The target is a DUF1707 domain-containing protein from Streptomyces.

Target sequence: MADEQDVPTERGLLRVSDAEREAAAGRLQAAVGEGRLSLEELDRRVAALYAARTRGEMEAVTADLPVEATPKSLRIHRVKSLSRIDGRWQVPAVLTVDCYDALVRLDFRQAAFVHPEVRIELSATKSLLRLRLPPGAVVDANGLVFHKAFVRNRVRPAKGVPGGARFVVTGQLVKGMLILR

Starting nanobody, numbered sequentially along the chain: QVQLQQSGGGLVQAGGSLRLSCAASGRTFSSYVMGWFRQAPGKEREFVGGIWGPDSSTTYADSVRGRFTISRDDAKATVYLQMNSLKPEDTAVYYCATARLEDFDAFFDGALIWGQGTQVTVSS

Folding the sequences together gives this model.
């Protein structure tokens, strides 16, 4: 790359996060368990994965593996409860959140992302939801419909951090609150 | 700012019932999440239940679900914890706590406005 000061915004040239690297390693390990890779191939691909500097390089390491090695969707159902998901959890391409009379925190700051876009489909009634997003996250909540509810979007670009996961929030929120930060 | 004054508590036989009260001062009640926590001897403080919003949404810890009921009286700015079918393991100091609705995340981290605490003792 002759032009390091002009950091491209194309996804294939974005720098790899540690969480993205860990998610890809999980896909490689799953592929061995499914018989798609030998242990020798695993060793070689793990080495290539940790040498990769861009998303394009990292994605090439797993390009011939099915996306199903990483969960494509996850459903969260919470009723009259206080609950949270945090730490190094695996983030699917589609996250469905169905809750009633619940306080819920989803903390993505240490989570593992394999997909460049995460769709969050809400069906929340009388609930208080907090999504804690990692630095560089971008949120599109234009598809969210709400009634007698408040949505507070406090997401801001992190300076000096290349673009992170894109979150698309859709669905409905009735008699509650959603805080994005 | 909100101040919380607790009342109620005491000694009760196993299987009995008890009602705790928590009166809030100086604030519109509907702008807050109100909750109950408890701390048994030698244990960390744990969430018991909460109430919020204009329709009085409530939630409970698994250990008390079906036995405890949270209610409120907006005119008196008071939250109640009705405790039924009490067990010796319910013995604890009970605290009410609150945060502004938009700061409800404090219920996960404990950075709340706390009441003074009320002892509940359940004898076998």
């Amino acid at each position: 790359m002759a032009d390091e000061q002009d950091v491209p915004t194309e996804r294939g040239l974005l720098r790899v996060s540690d969480a993205e690297r860990e998610a890809a390693a999980g896909r490689l390990q799953a592929a061995v368990g499914e018989g798609r890779l030998s242990l020798e191939e695993l060793d070689r691909r793990v080495a290539a994965l940790y040498a990769a500097r861009t998303r394009g390089e990292m994605e090439a390491v797993t390009a011939d593996l099915p996306v199903e090695a990483t969960p494509k969707s996850l459903r969260i159902h919470r009723v009259k409860s206080l609950s949270r998901i945090d730490g190094r959890w695996q983030v699917p391409a589609v996250l469905t959140v169905d809750c009633y009379d619940a306080l819920v925190r989803l903390d993505f700051r240490q989570a593992a992302f394999v997909h460049p876009e995460v769709r969050i489909e809400l069906s929340a009634t009388k609930s208080l939801l907090r999504l804690r997003l990692p630095p560089g996250a971008v949120v599109d909540a234009n598809g969210l419909v709400f009634h007698k509810a408040f949505v507070r979007n406090r997401v801001r670009p992190a300076k000096g951090v290349p673009g992170g996961a894109r979150f698309v929030v859709t669905g409905q929120l009735v008699k509650g609150m959603l805080i994005l930060r | 700012q909100v101040q919380l004054q607790q009342s109620g508590g005491g000694l009760v036989q196993a299987g009995g019932s008890l009602r705790l009260s928590c009166a809030a001062s100086g604030r519109t009640f509907s702008s807050y999440v109100m909750g109950w926590f408890r701390q048994a001897p030698g244990k960390e403080r744990e969430f018991v239940g909460g109430i919020w919003g204009p329709d009085s949404s409530t939630t409970y810890a698994d250990s008390v679900r079906g036995r405890f009921t949270i209610s409120r009286d907006d005119a008196k700015a008071t939250v109640y914890l009705q405790m039924n079918s009490l067990k010796p393991e319910d013995t604890a100091v009970y605290y009410c706590a609150t945060a502004r609705l938009e700061d409800f995340d404090a219920f996960f981290d404990g950075a709340l406005i706390w009441g003074q605490g009320t002892q509940v003792t359940v004898s076998s």

All structures and binding effects here are computed estimates, and confirming them would take experiments.

The first mutant, F108L in the nanobody's CDR3, is expected to hurt badly. F108 lies across two target strands, touching L82, S83, R84, L103, V104 and R105. With leucine, no reliable bound structure emerges, perhaps because the starting design leans on the ring's broad surface. That design remains the incumbent.

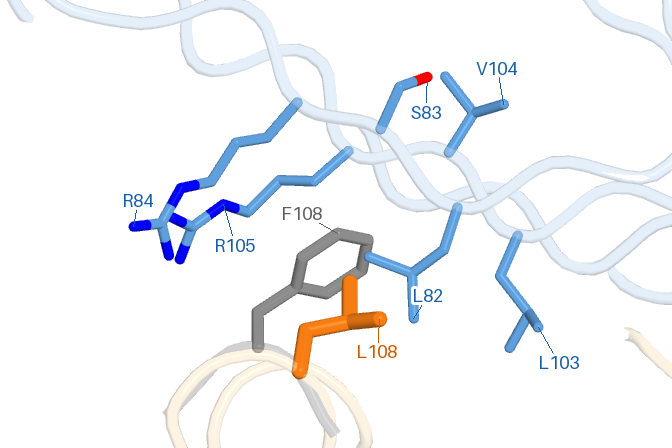
F108L near target L82, R84, L103 and R105, with the old side chain gray, the new one orange and the target blue. These views use one predicted model apiece and draw its polar contacts as dashes; some don't hold up in repeat predictions, and the text doesn't count them.

F104Y, also in CDR3, is expected to hurt severely. F104 rests against target L103, L128, L129, R130 and I179, and tyrosine leaves the binding mode uncertain. Its hydroxyl may be awkward to bury on this mostly greasy patch.

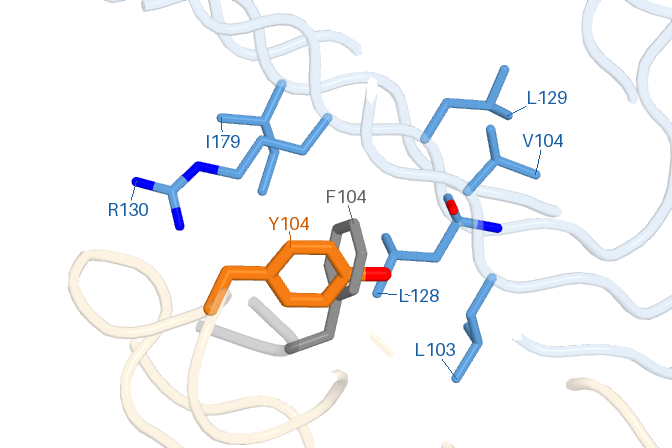
F104Y beside target L103, L128, R130 and I179.

With F108V, the prediction is a large loss, and the nanobody finds no convincing placement. Short, branched valine probably cannot span the distance from target L82 to R105 as the ring does.

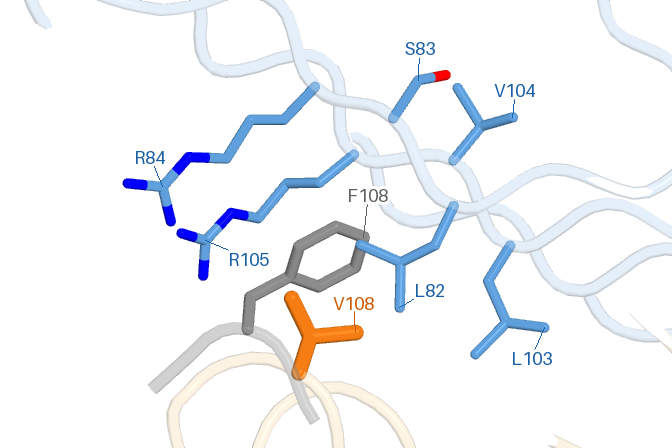
F108V laid onto the incumbent's pose, near target L82, R84 and R105.

Together, S31T, D55G and D105E are expected to hurt greatly. S31 in CDR1 has no lasting contact, but CDR2's D55 forms a salt bridge with target K175, and CDR3's D105 pairs with target R105, R130 and R132. Glycine removes one charge and glutamate moves the other outward. Either could explain the unresolved complex.

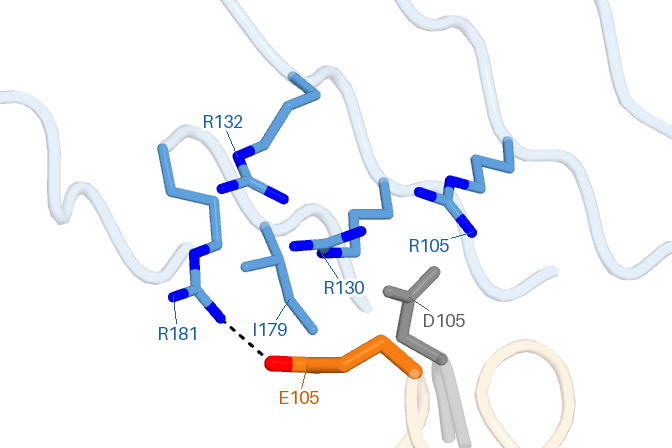
D105E among target R105, R130 and R132.

The CDR3 combination E102V, F104W and D105Q should hurt heavily. It shortens a side chain touching target M177, enlarges the ring beside target L128 and neutralizes the acid facing the arginines. No dependable structure results, and the blame cannot be divided.

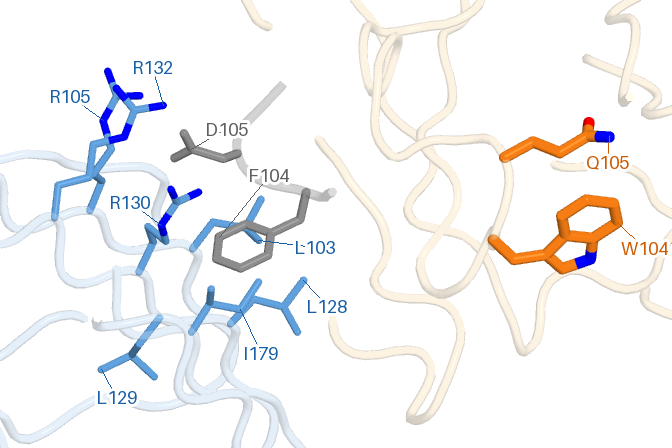
F104W and D105Q laid onto the incumbent's pose, near target L128, R105 and R130.

Next come S57E, T59D and F104E, expected to do major harm. In CDR2, S57 hydrogen-bonds to target D101, and T59 to the backbone of target K80 and S81. The mutant's placement is unclear, plausibly because one new acid faces another at D101 while a second replaces the hydrophobic ring.

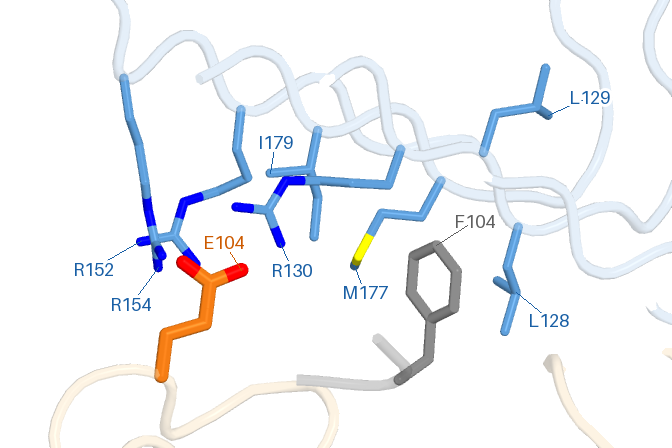
F104E laid onto the incumbent's pose, near target L128, R130 and I179.

A steep loss is predicted for S57F, E102D and D105E. Phenylalanine cannot keep serine's hydrogen bond to target D101, and the acids facing target M177 and the arginines both change length. Any of these might be why the complex is poorly defined.

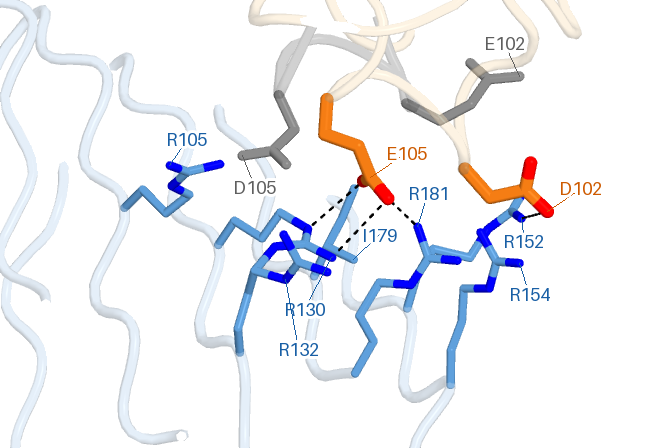
D105E and E102D near target R105, R130, R132 and R152.

Pairing L101E with D105Q is expected to hurt a great deal. The nanobody's L101, in CDR3, touches target L128 and M177, an unpromising place for a charge, and glutamine cannot form D105's salt bridges. Again there is no trustworthy bound structure.

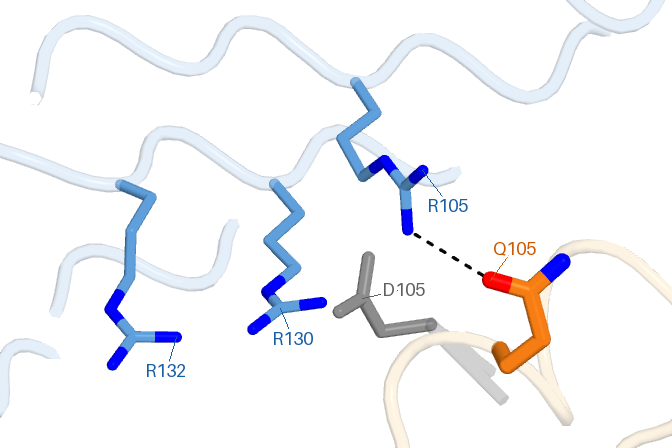
D105Q facing target R105, R130 and R132.

E102M is expected to help. Glutamate touches only target M177, whereas methionine also reaches F150 and R152, and its flexible, nonpolar chain may suit those surfaces. Elsewhere, the nanobody's F104 trades target L103 for M177, and its T58 backbone gains a hydrogen bond to target K80. This mutant becomes the incumbent.

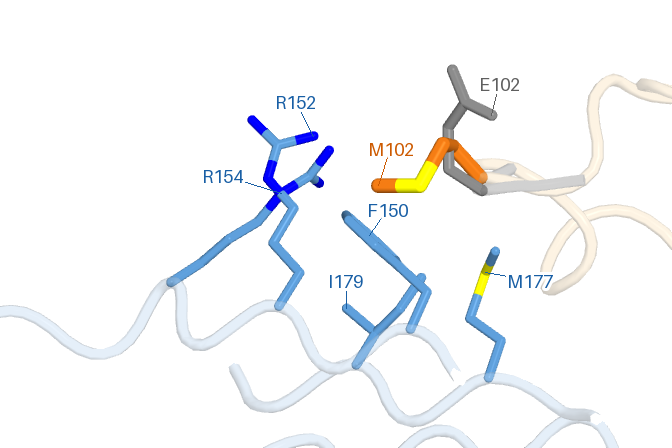
E102M beside target F150, R152 and M177.

In CDR1, Y32R with V33I should help. V33 only grazes target L128, while the larger isoleucine settles against target L103. Position 32 has no lasting contact before or after. Extra hydrophobic packing is a plausible reason, though the mutations are not separated. Both are carried forward.

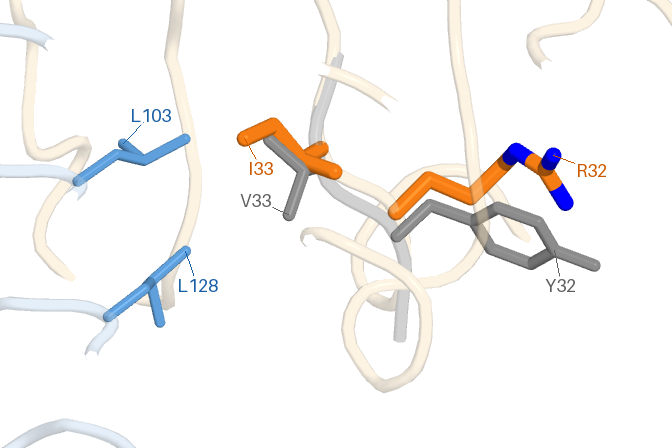
V33I and Y32R, with target L103 and L128.

W52I, M102E and D109E are expected to hurt sharply. CDR2's W52 covers target D101, A102, L103 and L128, far more than isoleucine is likely to manage. The mutant also gives up methionine's contacts and lengthens the CDR3 acid paired with target R105 and R132. Its placement is uncertain, and no single cause is isolated.

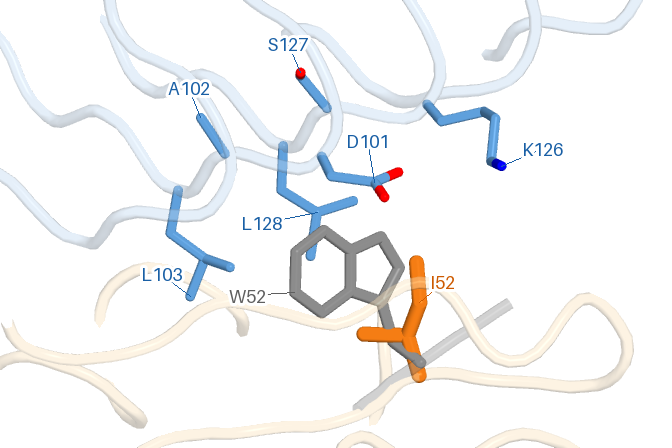
W52I laid onto the incumbent's pose, near target D101, L103 and L128.

D55Q with D109N is expected to make little difference. Glutamine still touches target K175 but without a salt bridge, and asparagine lets go of target R105 and R132. The nanobody's D105 also loses target R132, while its F107 gains target L103. The two replaced charges seem dispensable here, and the incumbent stays.

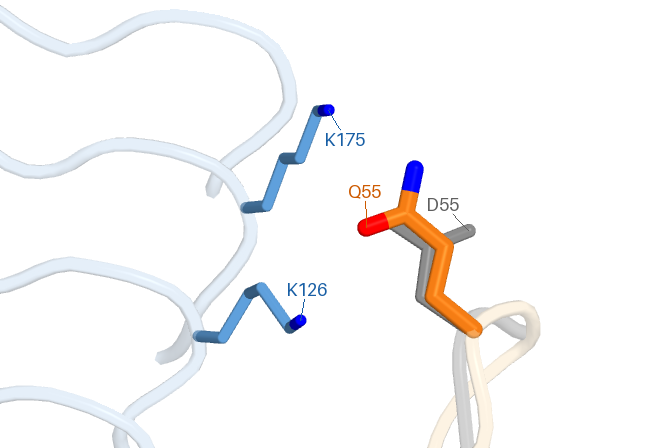
D55Q near target K126 and K175.

For F104M, the prediction is a large setback. Methionine keeps target L128, L129, R130 and I179 but loses M177. The nanobody's T58 also loses its hydrogen bonds to target K80, and its F108 leaves target S83. A rigid ring may seat the interface better than a flexible chain does.

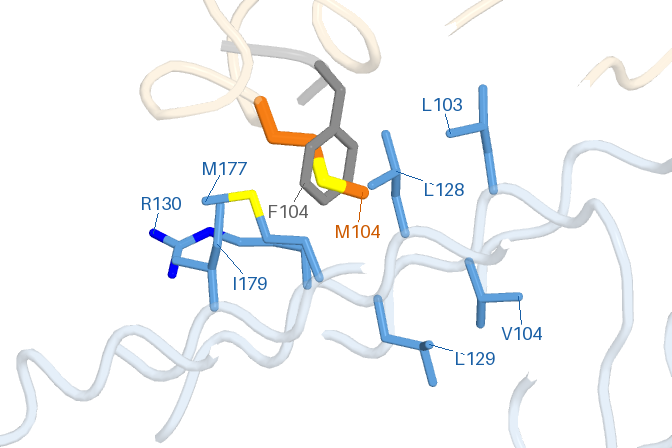
F104M against target L128, R130, M177 and I179.

On its own, D105I is expected to hurt badly. It puts a hydrocarbon where aspartate pairs with target R105, R130 and R132, and no credible complex remains. Those clustered positive charges probably need an acidic partner.

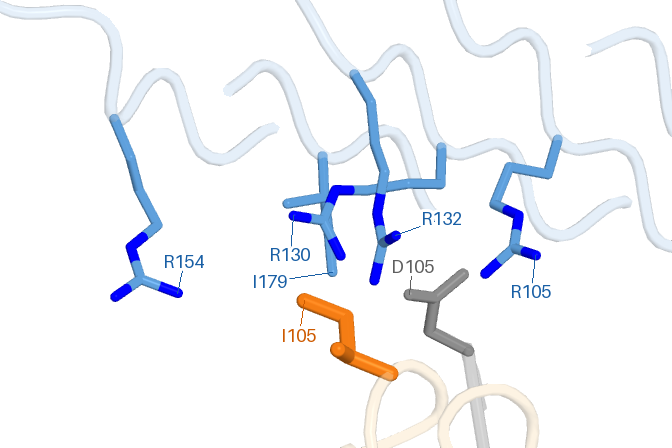
D105I laid onto the incumbent's pose, facing target R105, R130 and R132.

The CDR3 trio M102E, F108L and A111P is expected to help. The restored glutamate gives up methionine's packing but hydrogen-bonds to target R130 through backbone. Leucine keeps target L82, S83, R84 and R105 while releasing L103 and V104, which the nanobody's F104 now picks up. Proline has no lasting contact, though it could stiffen the loop. F108L alone was predicted to hurt the starting design, so its effect apparently depends on the surrounding sequence. All three mutations join the incumbent.

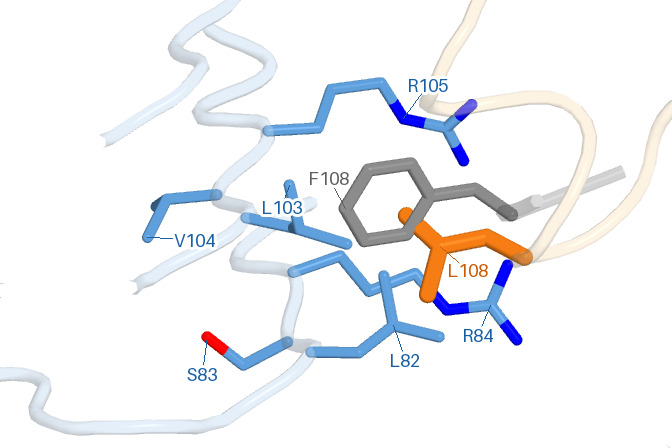
F108L near target L82, R84, L103 and R105.

F104Y with L108M should hurt severely, and leaves the binding mode unresolved. Tyrosine again brings a hydroxyl to the patch around target L128 and I179, while methionine replaces the branched leucine beside target L82. The earlier F104Y result makes tyrosine the likelier cause.

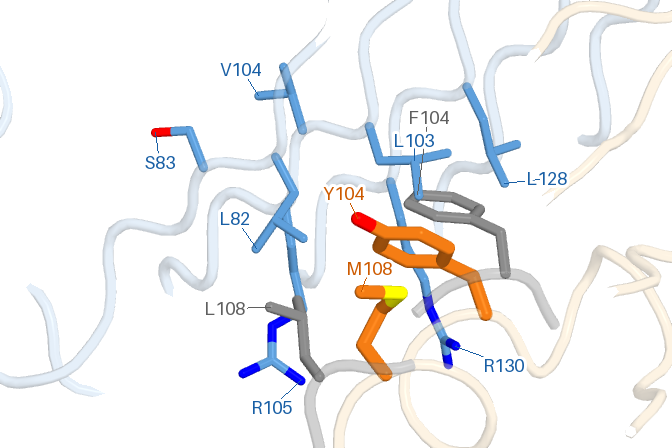
F104Y and L108M near target L82, L103, L128 and R130.

Combining D55E, E102R and D109N is expected to hurt considerably. E55 forms salt bridges with both target K126 and K175, while N109 trades salt bridges to target R84 and R105 for a hydrogen bond to R105. The nanobody's R102 keeps the backbone bond to target R130 but sits close to target R152. That repulsion may contribute, although it is not tested alone.

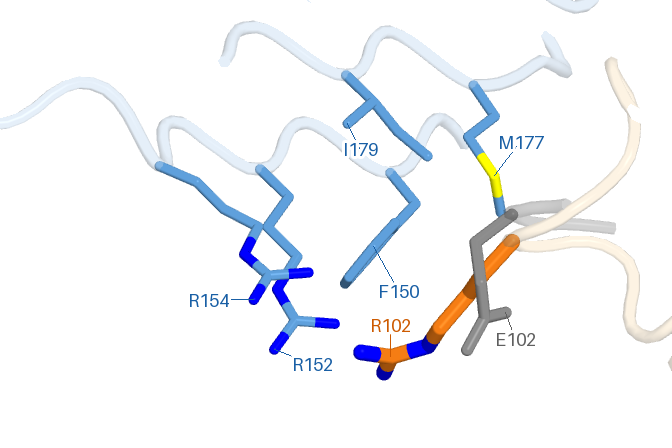
E102R near target F150, R152 and M177.

The reversal L108F is expected to hurt. The ring regains target L103 and V104, but the nanobody's F104 loses V104, its E102 loses the bond to target R130, and its D105 no longer nestles against target R105. In this background, the smaller leucine seems to let its CDR3 neighbors sit better.

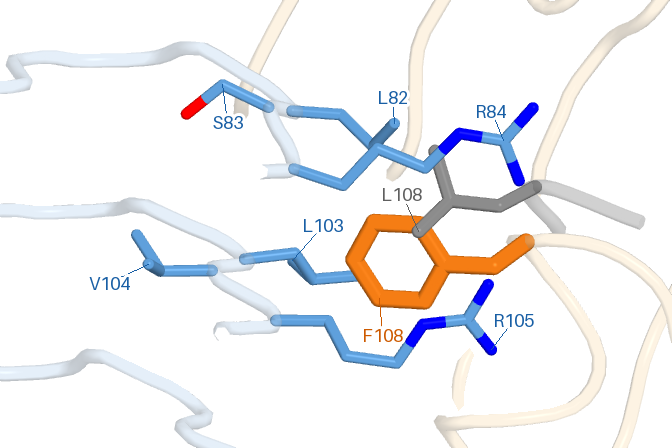
L108F against target L82, R84, L103 and V104.

The best design overall is the incumbent from the M102E, F108L and A111P mutant. It differs from the start by Y32R, V33I, F108L and A111P, and is predicted to bind far better, with a confidently modelled interface.

Final sequence: QVQLQQSGGGLVQAGGSLRLSCAASGRTFSSRIMGWFRQAPGKEREFVGGIWGPDSSTTYADSVRGRFTISRDDAKATVYLQMNSLKPEDTAVYYCATARLEDFDAFLDGPLIWGQGTQVTVSS

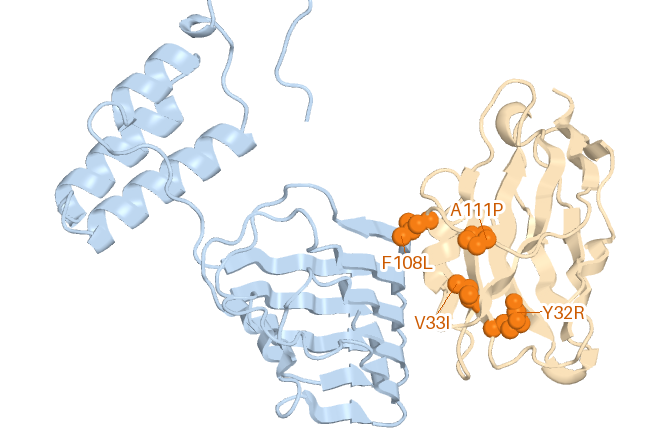
The final complex, with the target pale blue, the nanobody pale orange and side chains that differ from the start as orange spheres.

The predictions favor a binder that covers this target's hydrophobic strands and meets its arginines with acid. On the nanobody, that chiefly means phenylalanine at 104, against target L128 and I179, and aspartate at 105, facing target R105, R130 and R132. Every mutant that changes either is predicted to be far worse. Nanobody W52 and I33 add cover over target L103, and F47 over target L82, while S57, T59 and R65 supply hydrogen bonds to target D101 and the K80–S81 backbone.

Position 108 favors a sizeable hydrophobic side chain: phenylalanine at the start, leucine in the final setting. Position 102 accepts glutamate or methionine, and the acids at 55 and 109 look more negotiable than D105. The predictions argue against tyrosine or methionine at 104, losing the charge at 105 and valine at 108, and, more tentatively, against a positive charge near target R152.